Reshaping a nanobody interface on a bacterial monooxygenase, one variant at a time

The target is an antibiotic biosynthesis monooxygenase from Variovorax, possibly one domain of it: MIIVTGHAIAREGADEAMQKLAVEHVLRSRAEPGCVSHEVCRDVQQPQRFVFVERWRDMAALQAHFQVEASRQFAKSMAQLSDGRPEMAIYQAEAVKLA
The binder is a nanobody, a single antibody domain, and it starts as: QVQLVESGGGLVQAGGSLRLSCAASGRTSSIGVVGWFRQAPGKEREIVGAIMTEIGFIYYADSVRGRVTISRDYAQNTVYLQMNSLKPEDTAVYYCAAILGDAFSWFYPEDFYDYWGQGTQVTVSS

Structure prediction before any mutation:
């Protein structure tokens, strides 16, 4: 399984626009093949900071996601709304089985 | 603190192949993404593809998918762009660029790349 985390800080006055853009992206992404989950949250201690958590079945599913035109447009629009550079990290992960 | 140098450009006939190299020096351990961009005369610079160096994830732009391959030589801190079936439309200056840090995710916008090479000319004749 592939886990993706992302973070973006909304520029002053841009948080409502970023929220709309982020929700649209999340809802669209959830319908893509191989998307296990896709969520966006606001950091309660830093309300301008948006946090994304994504789970993808495999690397092929994530690669297909990055090829979607709407995902490319989302990244461009997020760059324009962000204070500084948005961040993303990709992990190859396996669930730990607890007793 | 990171220097990037492209090489391998030149004149090639349509249908031919060319391999570009992006050699990195300096504090290269912090490079999270290497991207390839190109700028044709009178056009905006566009992404060709990118590699996330730790996990080997590779993105290719639609305009070049199926015709290019990105690879990395970790020992030489070098990223390659292998271009096949070249067309006159591929004529451009090709740049490599790098994003530092573990947060290597937003590789589509050129504005997020921290370091840029000088560029290497590729010319495809008909």
């Amino acid at each position: 399984m592939i886990i993706v985390t992302g973070h973006a800080i909304a520029r002053e006055g841009a948080d409502e626009a970023m929220q709309k853009l982020a929700v649209e992206h999340v809802l669209r992404s959830r319908a893509e093949p191989g998307c296990v989950s896709h969520e966006v949250c606001r950091d309660v201690q830093q309300p301008q900071r948006f946090v994304f958590v994504e789970r993808w079945r495999d690397m092929a599913a994530l690669q297909a996601h990055f090829q979607v035109e709407a995902s490319r447009q989302f990244a461009k629009s997020m760059a324009q709304l962000s204070d500084g550079r948005p961040e993303m990290a990709i992990y190859q992960a396996e669930a730990v089985k607890l007793a | 603190q990171v220097q990037l140098v492209e090489s391998g450009g030149g004149l090639v006939q349509a249908g031919g192949s060319l391999r570009l190299s992006c050699a990195a020096s300096g504090r290269t351990s912090s490079i999270g993404v290497v991207g390839w961009f190109r700028q044709a005369p009178g056009k905006e610079r566009e992404i060709v593809g990118a590699i996330m160096t730790e996990i080997g994830f590779i993105y290719y732009a639609d305009s070049v998918r199926g015709r290019v391959t990105i690879s990395r030589d970790y020992a030489q801190n070098t990223v390659y762009l292998q271009m096949n079936s070249l067309k006159p439309e591929d004529t451009a200056v090709y740049y490599c660029a790098a994003i530092l840090g573990d947060a290597f995710s937003w590789f589509y916008p050129e504005d997020f790349y921290d370091y840029w090479g000088q560029g290497t000319q590729v010319t495809v004749s008909s």

Both the complex structures and the verdicts on binding come from computation, not from the bench. Whether any of these designs really binds is unknown. Residues are numbered sequentially along each chain, so the nanobody numbers follow no antibody scheme.

The site on the target combines helix, strand and loop. Its helices supply a greasy strip, with Met59, Leu62, Phe66, Phe74, Ala75 and Met78, edged by polar or charged residues such as Gln63, Gln67, Glu69, Arg72 and Lys76. Strand residues Glu87, Met88 and Ile90 lie alongside, with Arg85 and Pro86 in a loop. In the starting model, the binder's CDR2 covers Met59, Phe66 and Ile90 with Met52, Ile55 and Phe57. Its long CDR3 does the rest: Phe104 pairs backbone to backbone with target Met88, Trp106 sits among Phe74, Ala75, Met78 and Pro86, Tyr108 reaches Phe66, Arg72 and Ala75, and Asp114 forms a salt bridge with Arg85. Each variant below is built on the running best, which at first is this starting design.

The first variant carries two swaps, p.Ile55Leu+p.Phe107Thr, and is predicted to lose affinity for the target, so the running best stays as it is. Beforehand, Ile55 in CDR2 rests on target Ile90 and Phe107 in CDR3 rests on target Phe66. The model places neither new side chain reliably, so there are no new contacts to compare. Threonine is smaller than phenylalanine and has no ring, which may cost cover over Phe66, but the two swaps can't be separated.

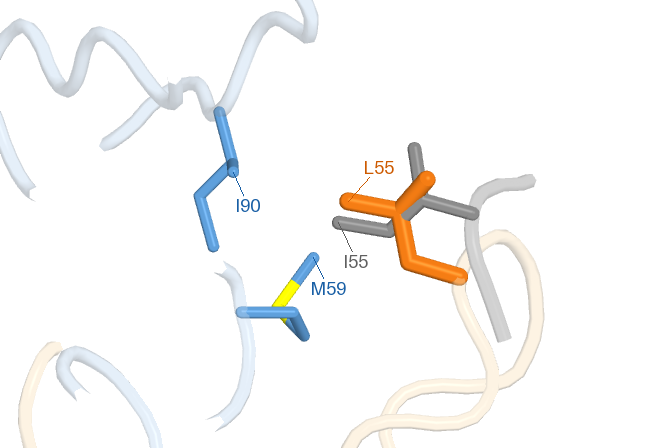
Close-up of p.Ile55Leu near target Met59 and Ile90, with the old side chain in gray, the new one in orange and the target's residues in blue. In every panel, a dashed line is a polar contact in that particular model; the discussion ignores those that don't recur across predictions.

Mutant: p.Phe57Ile+p.Trp106Gly; predicted classification: affinity-reducing. The running best is unchanged. Phe57, in CDR2, starts out against target Met59, Gln63 and Phe66, while Trp106, in CDR3, spans Phe74, Ala75, Met78 and Pro86. Neither replacement gets a trustworthy position in the model. The likelier inference is that glycine, having no side chain, leaves the tryptophan's broad greasy footprint empty, though the pair was only tried together.

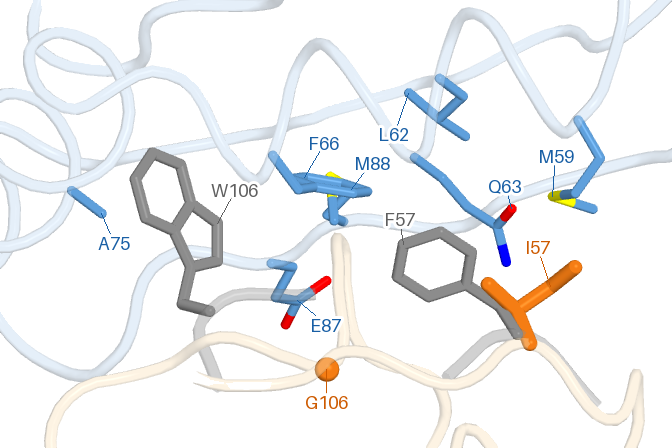
Close-up of p.Phe57Ile and p.Trp106Gly, laid onto the earlier design's pose, with target Met59, Leu62, Gln63, Phe66, Ala75, Glu87 and Met88.

Checked p.Phe57Leu+p.Ile99Leu+p.Leu100Val in silico; it looks like a wash, and the starting design remains the running best. Leu57 keeps Phe57's contacts with target Met59, Gln63 and Phe66 and adds Leu62. In CDR3, Leu99 now rests on Arg85, but residue 100 gives up its backbone hydrogen bond to that same arginine. The pose also shifts, and Tyr108 loses its hydrogen bond to the backbone of Phe66 along with its contacts to Arg72 and Ala75. Gains and losses may roughly cancel.

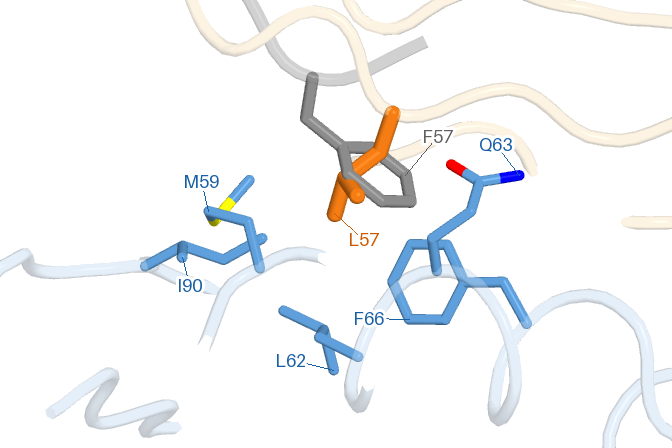
Close-up of p.Phe57Leu beside target Met59, Leu62, Gln63, Phe66 and Ile90.

The effect of p.Phe57Ile+p.Trp106Phe+p.Pro109Phe on predicted binding, judged against the running best, is a large improvement, and all three swaps are carried forward. Ile57 touches target Met59, Leu62, Gln63 and Phe66. Phe106 makes fewer contacts than the tryptophan did, keeping only Pro86, while Phe109 trades proline's contact with Ala79 for Ala75 and Lys76. There is a cost: binder Asp62 loses its salt bridge with Arg72 and now lies near Glu69, a like charge. The extra greasy surface at 109 may help, but no swap can be credited alone.

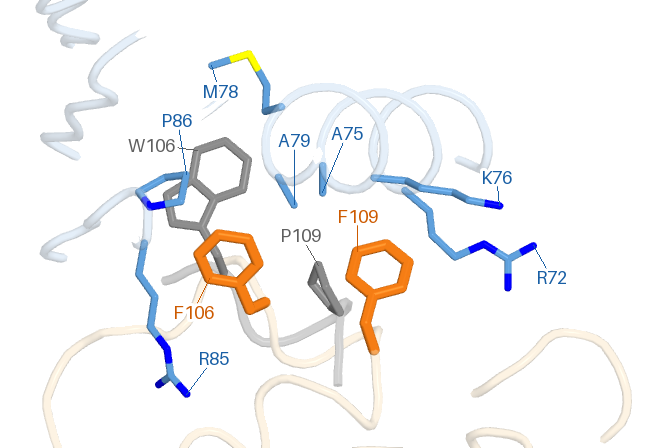
Close-up of p.Trp106Phe and p.Pro109Phe with target Arg72, Ala75, Lys76, Met78, Ala79, Arg85 and Pro86.

Next comes p.Ile55Leu+p.Ile57Trp+p.Phe109Glu. Predicted outcome: a large loss of affinity, so the running best holds. Leu55 still rests on target Ile90. Trp57 gains Ile90 but gives up Leu62. Glu109 keeps Lys76 and loses Ala75. A negative charge near a lysine sounds attractive, yet the variant falls far behind; perhaps the lost aromatic bulk at 109 matters more, although the swaps at 55 and 57 cloud the reading.

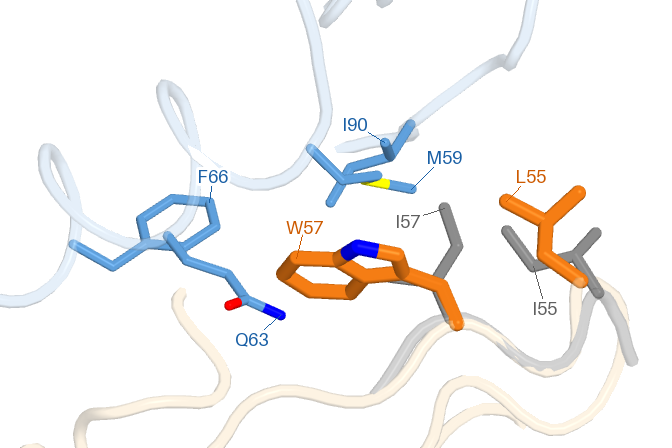
Close-up of p.Ile57Trp and p.Ile55Leu, with the old binder laid onto the new pose, near target Met59, Gln63, Phe66 and Ile90.

The p.Met52Phe+p.Ile58Leu variant is predicted to gain affinity for the target, and it becomes the running best. Both positions are in CDR2. Phe52 touches the same target residues as Met52 did, Phe66 and Ile90, and Leu58 keeps the backbone hydrogen bond to Gln63. With the contact list so little changed, the inference is modest: an aromatic ring suits a spot between a phenylalanine and an isoleucine. The share owed to Leu58 is unknown.

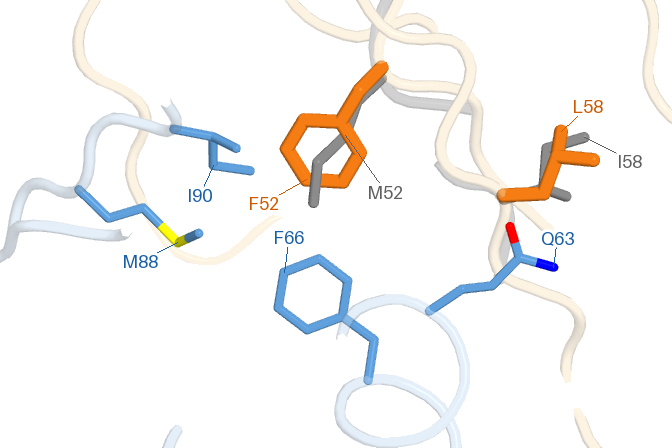
Close-up of p.Met52Phe and p.Ile58Leu with target Gln63, Phe66, Met88 and Ile90.

Mutant: p.Phe106Tyr+p.Tyr108Met; predicted classification: strongly affinity-reducing. Neither swap is kept. Tyr106 holds every contact Phe106 had, with target Ala75, Met78, Ala79 and Pro86. Met108 retains only Arg72, losing Ala75 and the side-chain hydrogen bond to the backbone of Phe66. Methionine has no hydroxyl to make that bond, which may explain much of the drop, though the added hydroxyl at 106 could also contribute.

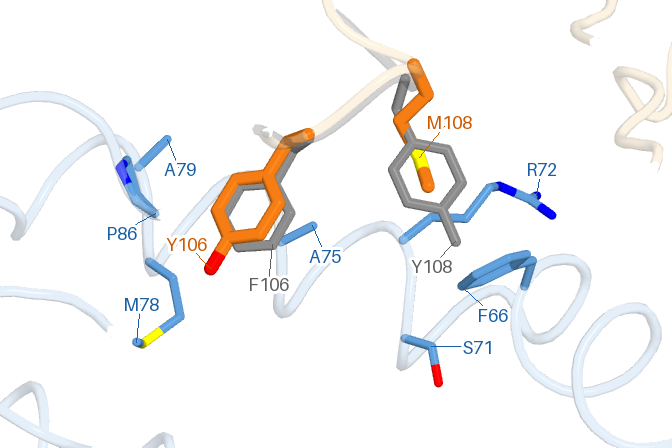
Close-up of p.Phe106Tyr and p.Tyr108Met around target Phe66, Ser71, Arg72, Ala75, Met78, Ala79 and Pro86.

Checked p.Gly32Asp+p.Ile57Leu+p.Phe109Asp in silico; it looks like a steep downgrade, and the running best stands. Residue 32, in CDR1, has no steady target contact before or after. Leu57 keeps Met59, Leu62 and Phe66 but drops Gln63. Asp109 loses both of Phe109's partners, Ala75 and Lys76, and Ser105 loses its hydrogen bond to the backbone of Pro86. A short, charged side chain probably can't replace the phenylalanine's greasy reach.

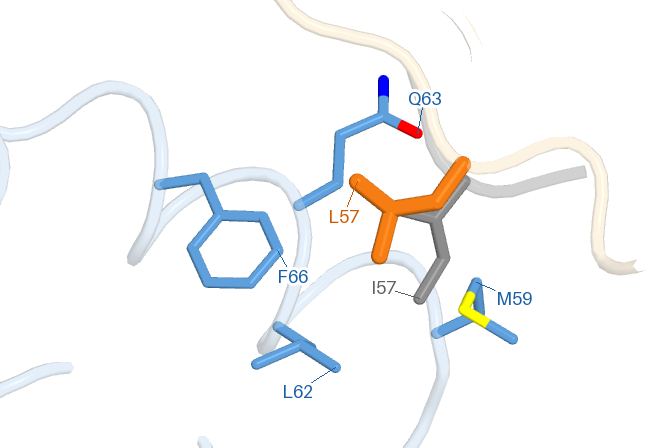
Close-up of p.Ile57Leu with target Met59, Leu62, Gln63 and Phe66.

The effect of p.Ile55Lys+p.Asp102Ile on predicted binding, judged against the running best, is a large reduction, and the design reverts. Lys55 leaves target Ile90 for Met59, and neighbouring Ile57 moves onto Ile90 while losing Leu62. Ile102 has no steady contact, where Asp102 had only a marginal one with Met88 and Ala89. A plausible reason is that lysine's charge is poorly suited to a greasy patch, but Asp102 changed too.

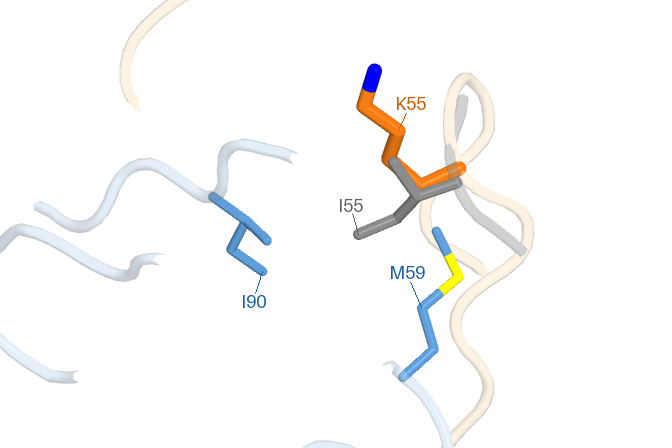
Close-up of p.Ile55Lys near target Met59 and Ile90.

For p.Ile57Leu+p.Phe104Gly, the predicted outcome is a loss of affinity, and the running best is retained. Leu57 reproduces all four of Ile57's contacts. Gly104 is left with only a marginal touch on target Met88, where Phe104 had both side-chain packing and a backbone-to-backbone hydrogen bond. Ser105, Phe106 and Phe112 each lose a contact as well. Glycine's missing side chain is the likelier cause, given how little changes at 57.

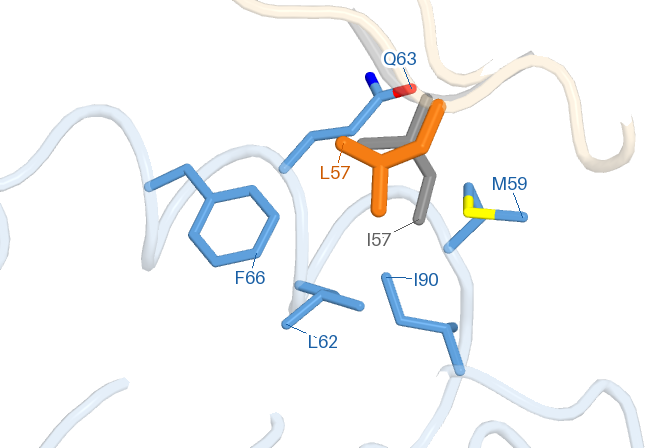
Close-up of p.Ile57Leu with target Met59, Leu62, Gln63, Phe66 and Ile90.

The p.Gly56Arg+p.Ala103Tyr+p.Asp114Gly variant is predicted to lose a great deal of affinity for the target, so none of it is carried forward. Arg56 grazes Gln63 just as glycine did. Tyr103 gains a contact with target Glu87. Gly114, however, can't form the salt bridge that Asp114 makes with Arg85. Losing that pairing of opposite charges is a reasonable suspect, not an isolated cause.

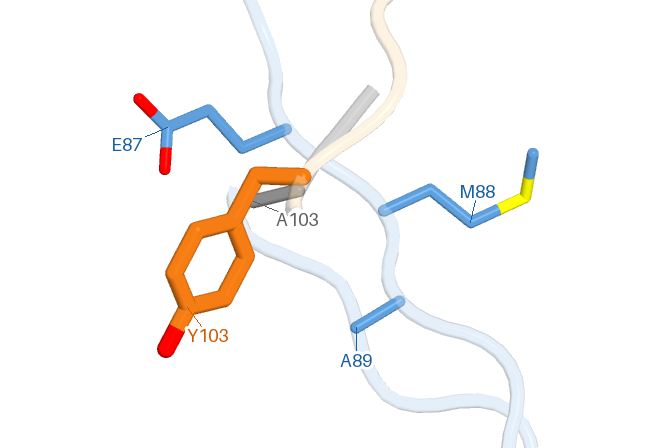
Close-up of p.Ala103Tyr with target Glu87, Met88 and Ala89.

Mutant: p.Ile99Val+p.Ser105Asn; predicted classification: affinity-reducing. The running best stays put. Residue 99 has no steady target contact either way. Asn105 actually gains: its side chain hydrogen-bonds to the backbone of Pro86, Glu87 and Met88, where Ser105 reached only that of Pro86, though it gives up packing on Arg85. The contacts don't explain the loss, a useful reminder that a longer contact list is not always a better interface.

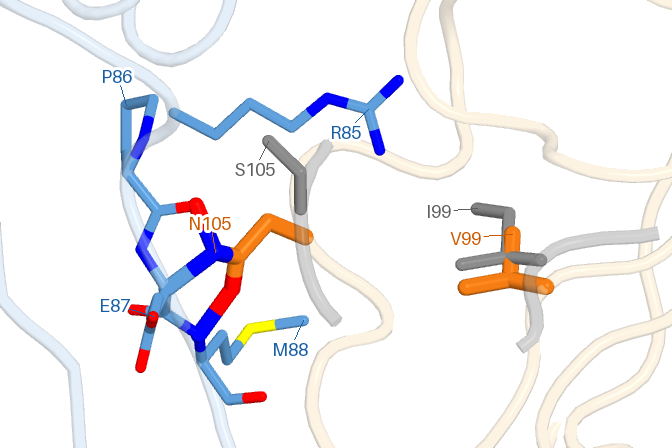
Close-up of p.Ser105Asn and p.Ile99Val with target Arg85, Pro86, Glu87 and Met88.

Checked p.Tyr59Asn+p.Ile99Leu+p.Tyr108Glu in silico; it looks like a severe downgrade, and the swaps are dropped. Tyr59 had rested on target Phe66 and Gln67, and Tyr108 on Arg72 and Ala75 with its hydrogen bond to the backbone of Phe66. None of the new side chains is placed reliably. Two aromatic rings disappear at once, which may be the trouble, but their effects can't be told apart.

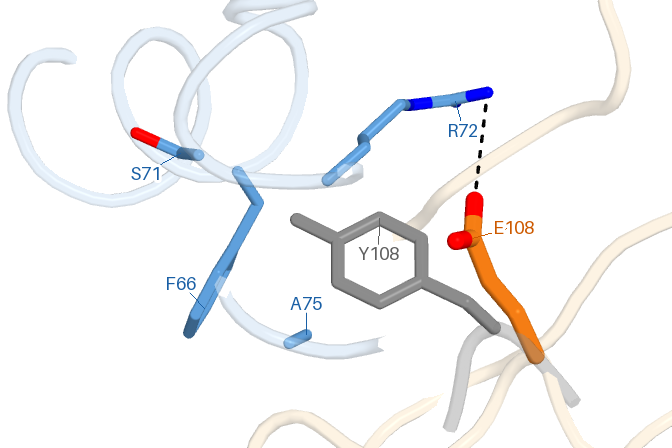
Close-up of p.Tyr108Glu with target Phe66, Ser71, Arg72 and Ala75.

The effect of p.Phe104Leu+p.Phe112Asp on predicted binding, judged against the running best, is an improvement, and both swaps are carried forward. Leu104 keeps the backbone pairing with target Met88 and still packs against it. Asp112 gives up its packing on Ala79 and Arg85 but retains the backbone hydrogen bond to Arg85. A negative charge near that arginine may be favorable, although no salt bridge appears in the model and the two swaps came together.

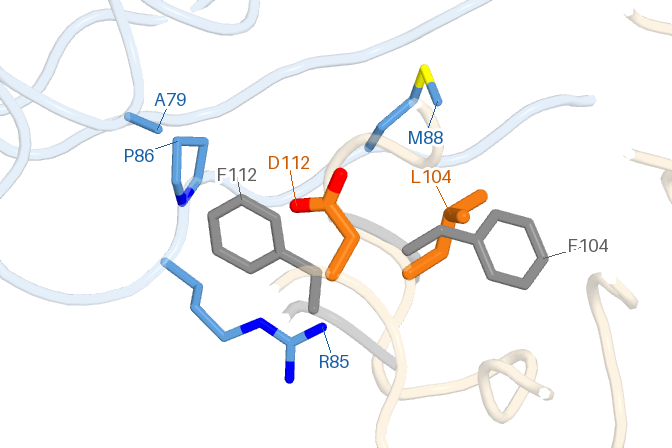
Close-up of p.Phe104Leu and p.Phe112Asp with target Ala79, Arg85, Pro86 and Met88.

For p.Phe52Pro+p.Phe106Trp, the predicted outcome is a large loss of affinity, and the running best keeps its place. Pro52 has no steady target contact, where Phe52 had Phe66 and Ile90. Nearby Ile57 also loses Met59, Leu62 and Gln63. Trp106 holds Ala75 and Pro86 and swaps Met78 for Met88. The emptier CDR2 contact is the likelier culprit, since proline lacks the phenylalanine's aromatic ring.

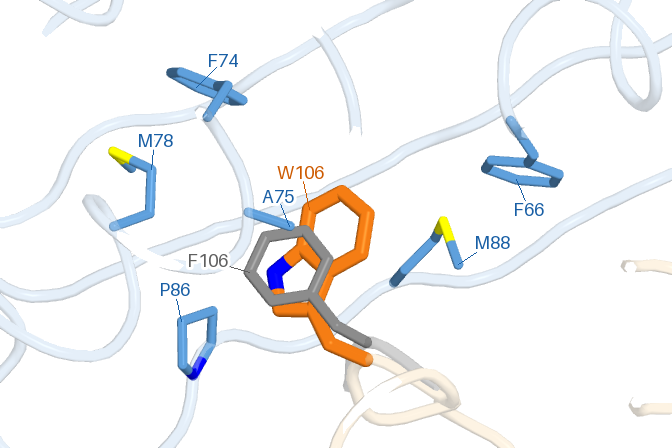
Close-up of p.Phe106Trp with target Phe66, Phe74, Ala75, Met78, Pro86 and Met88.

The p.Tyr59Trp+p.Tyr108Glu variant is predicted to lose much of its affinity for the target, and the running best is not replaced. Tyr59 had been resting on Gln67, and Tyr108 had its usual contacts with Phe66, Arg72 and Ala75. Again, neither new side chain settles into a dependable position. This time residue 59 stays aromatic, so the loss of tyrosine at 108 looks the more suspect, without being proven.

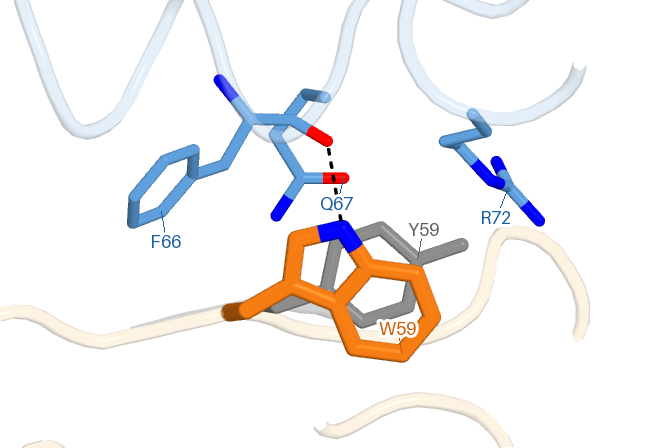
Close-up of p.Tyr59Trp with target Phe66, Gln67 and Arg72.

The overall best is therefore the variant that brought in Leu104 and Asp112, predicted to bind far better than the starting design. It differs from the start by p.Met52Phe+p.Phe57Ile+p.Ile58Leu+p.Phe104Leu+p.Trp106Phe+p.Pro109Phe+p.Phe112Asp, and its sequence is: QVQLVESGGGLVQAGGSLRLSCAASGRTSSIGVVGWFRQAPGKEREIVGAIFTEIGILYYADSVRGRVTISRDYAQNTVYLQMNSLKPEDTAVYYCAAILGDALSFFYFEDDYDYWGQGTQVTVSS

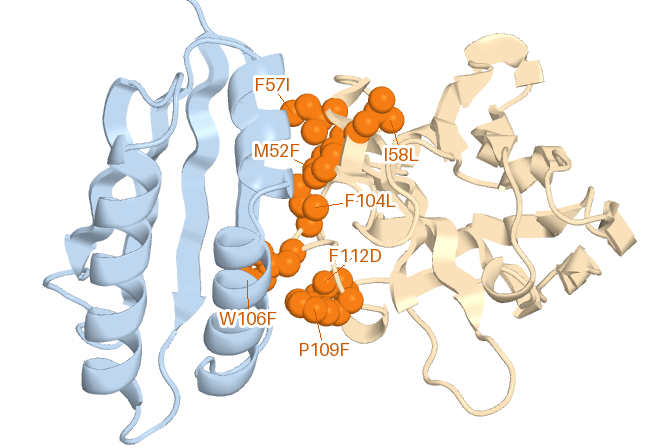
The whole final complex, with the target in pale blue, the binder in pale orange and the side chains that differ from the start as orange spheres.

What does this target want from a binder? The predictions favor a greasy CDR2 over Met59, Leu62, Phe66 and Ile90: phenylalanine at 52, and isoleucine at 55 and 57. Leucine at 57 makes similar contacts but never appears in an improved variant. Lysine at 55 and proline at 52 each belong to variants that fall far behind.

In CDR3, the predictions favor tyrosine at 108, whose ring and hydroxyl both find partners; methionine and glutamate there come only with large losses. Phenylalanine at 109 is preferred to glutamate or aspartate, even with Lys76 close by. Phenylalanine also serves at 106, where glycine, tyrosine and tryptophan all sit in weaker variants. Position 104 accepts phenylalanine or leucine against Met88, but glycine looks like a poor choice. Serine at 105 is best left alone, for reasons the contacts don't reveal.

Around Arg85, acidic residues look suitable: Asp114 for its salt bridge and, more tentatively, Asp112. Nearly all these swaps were tried in company, so each preference is a lead to test singly, not a settled rule.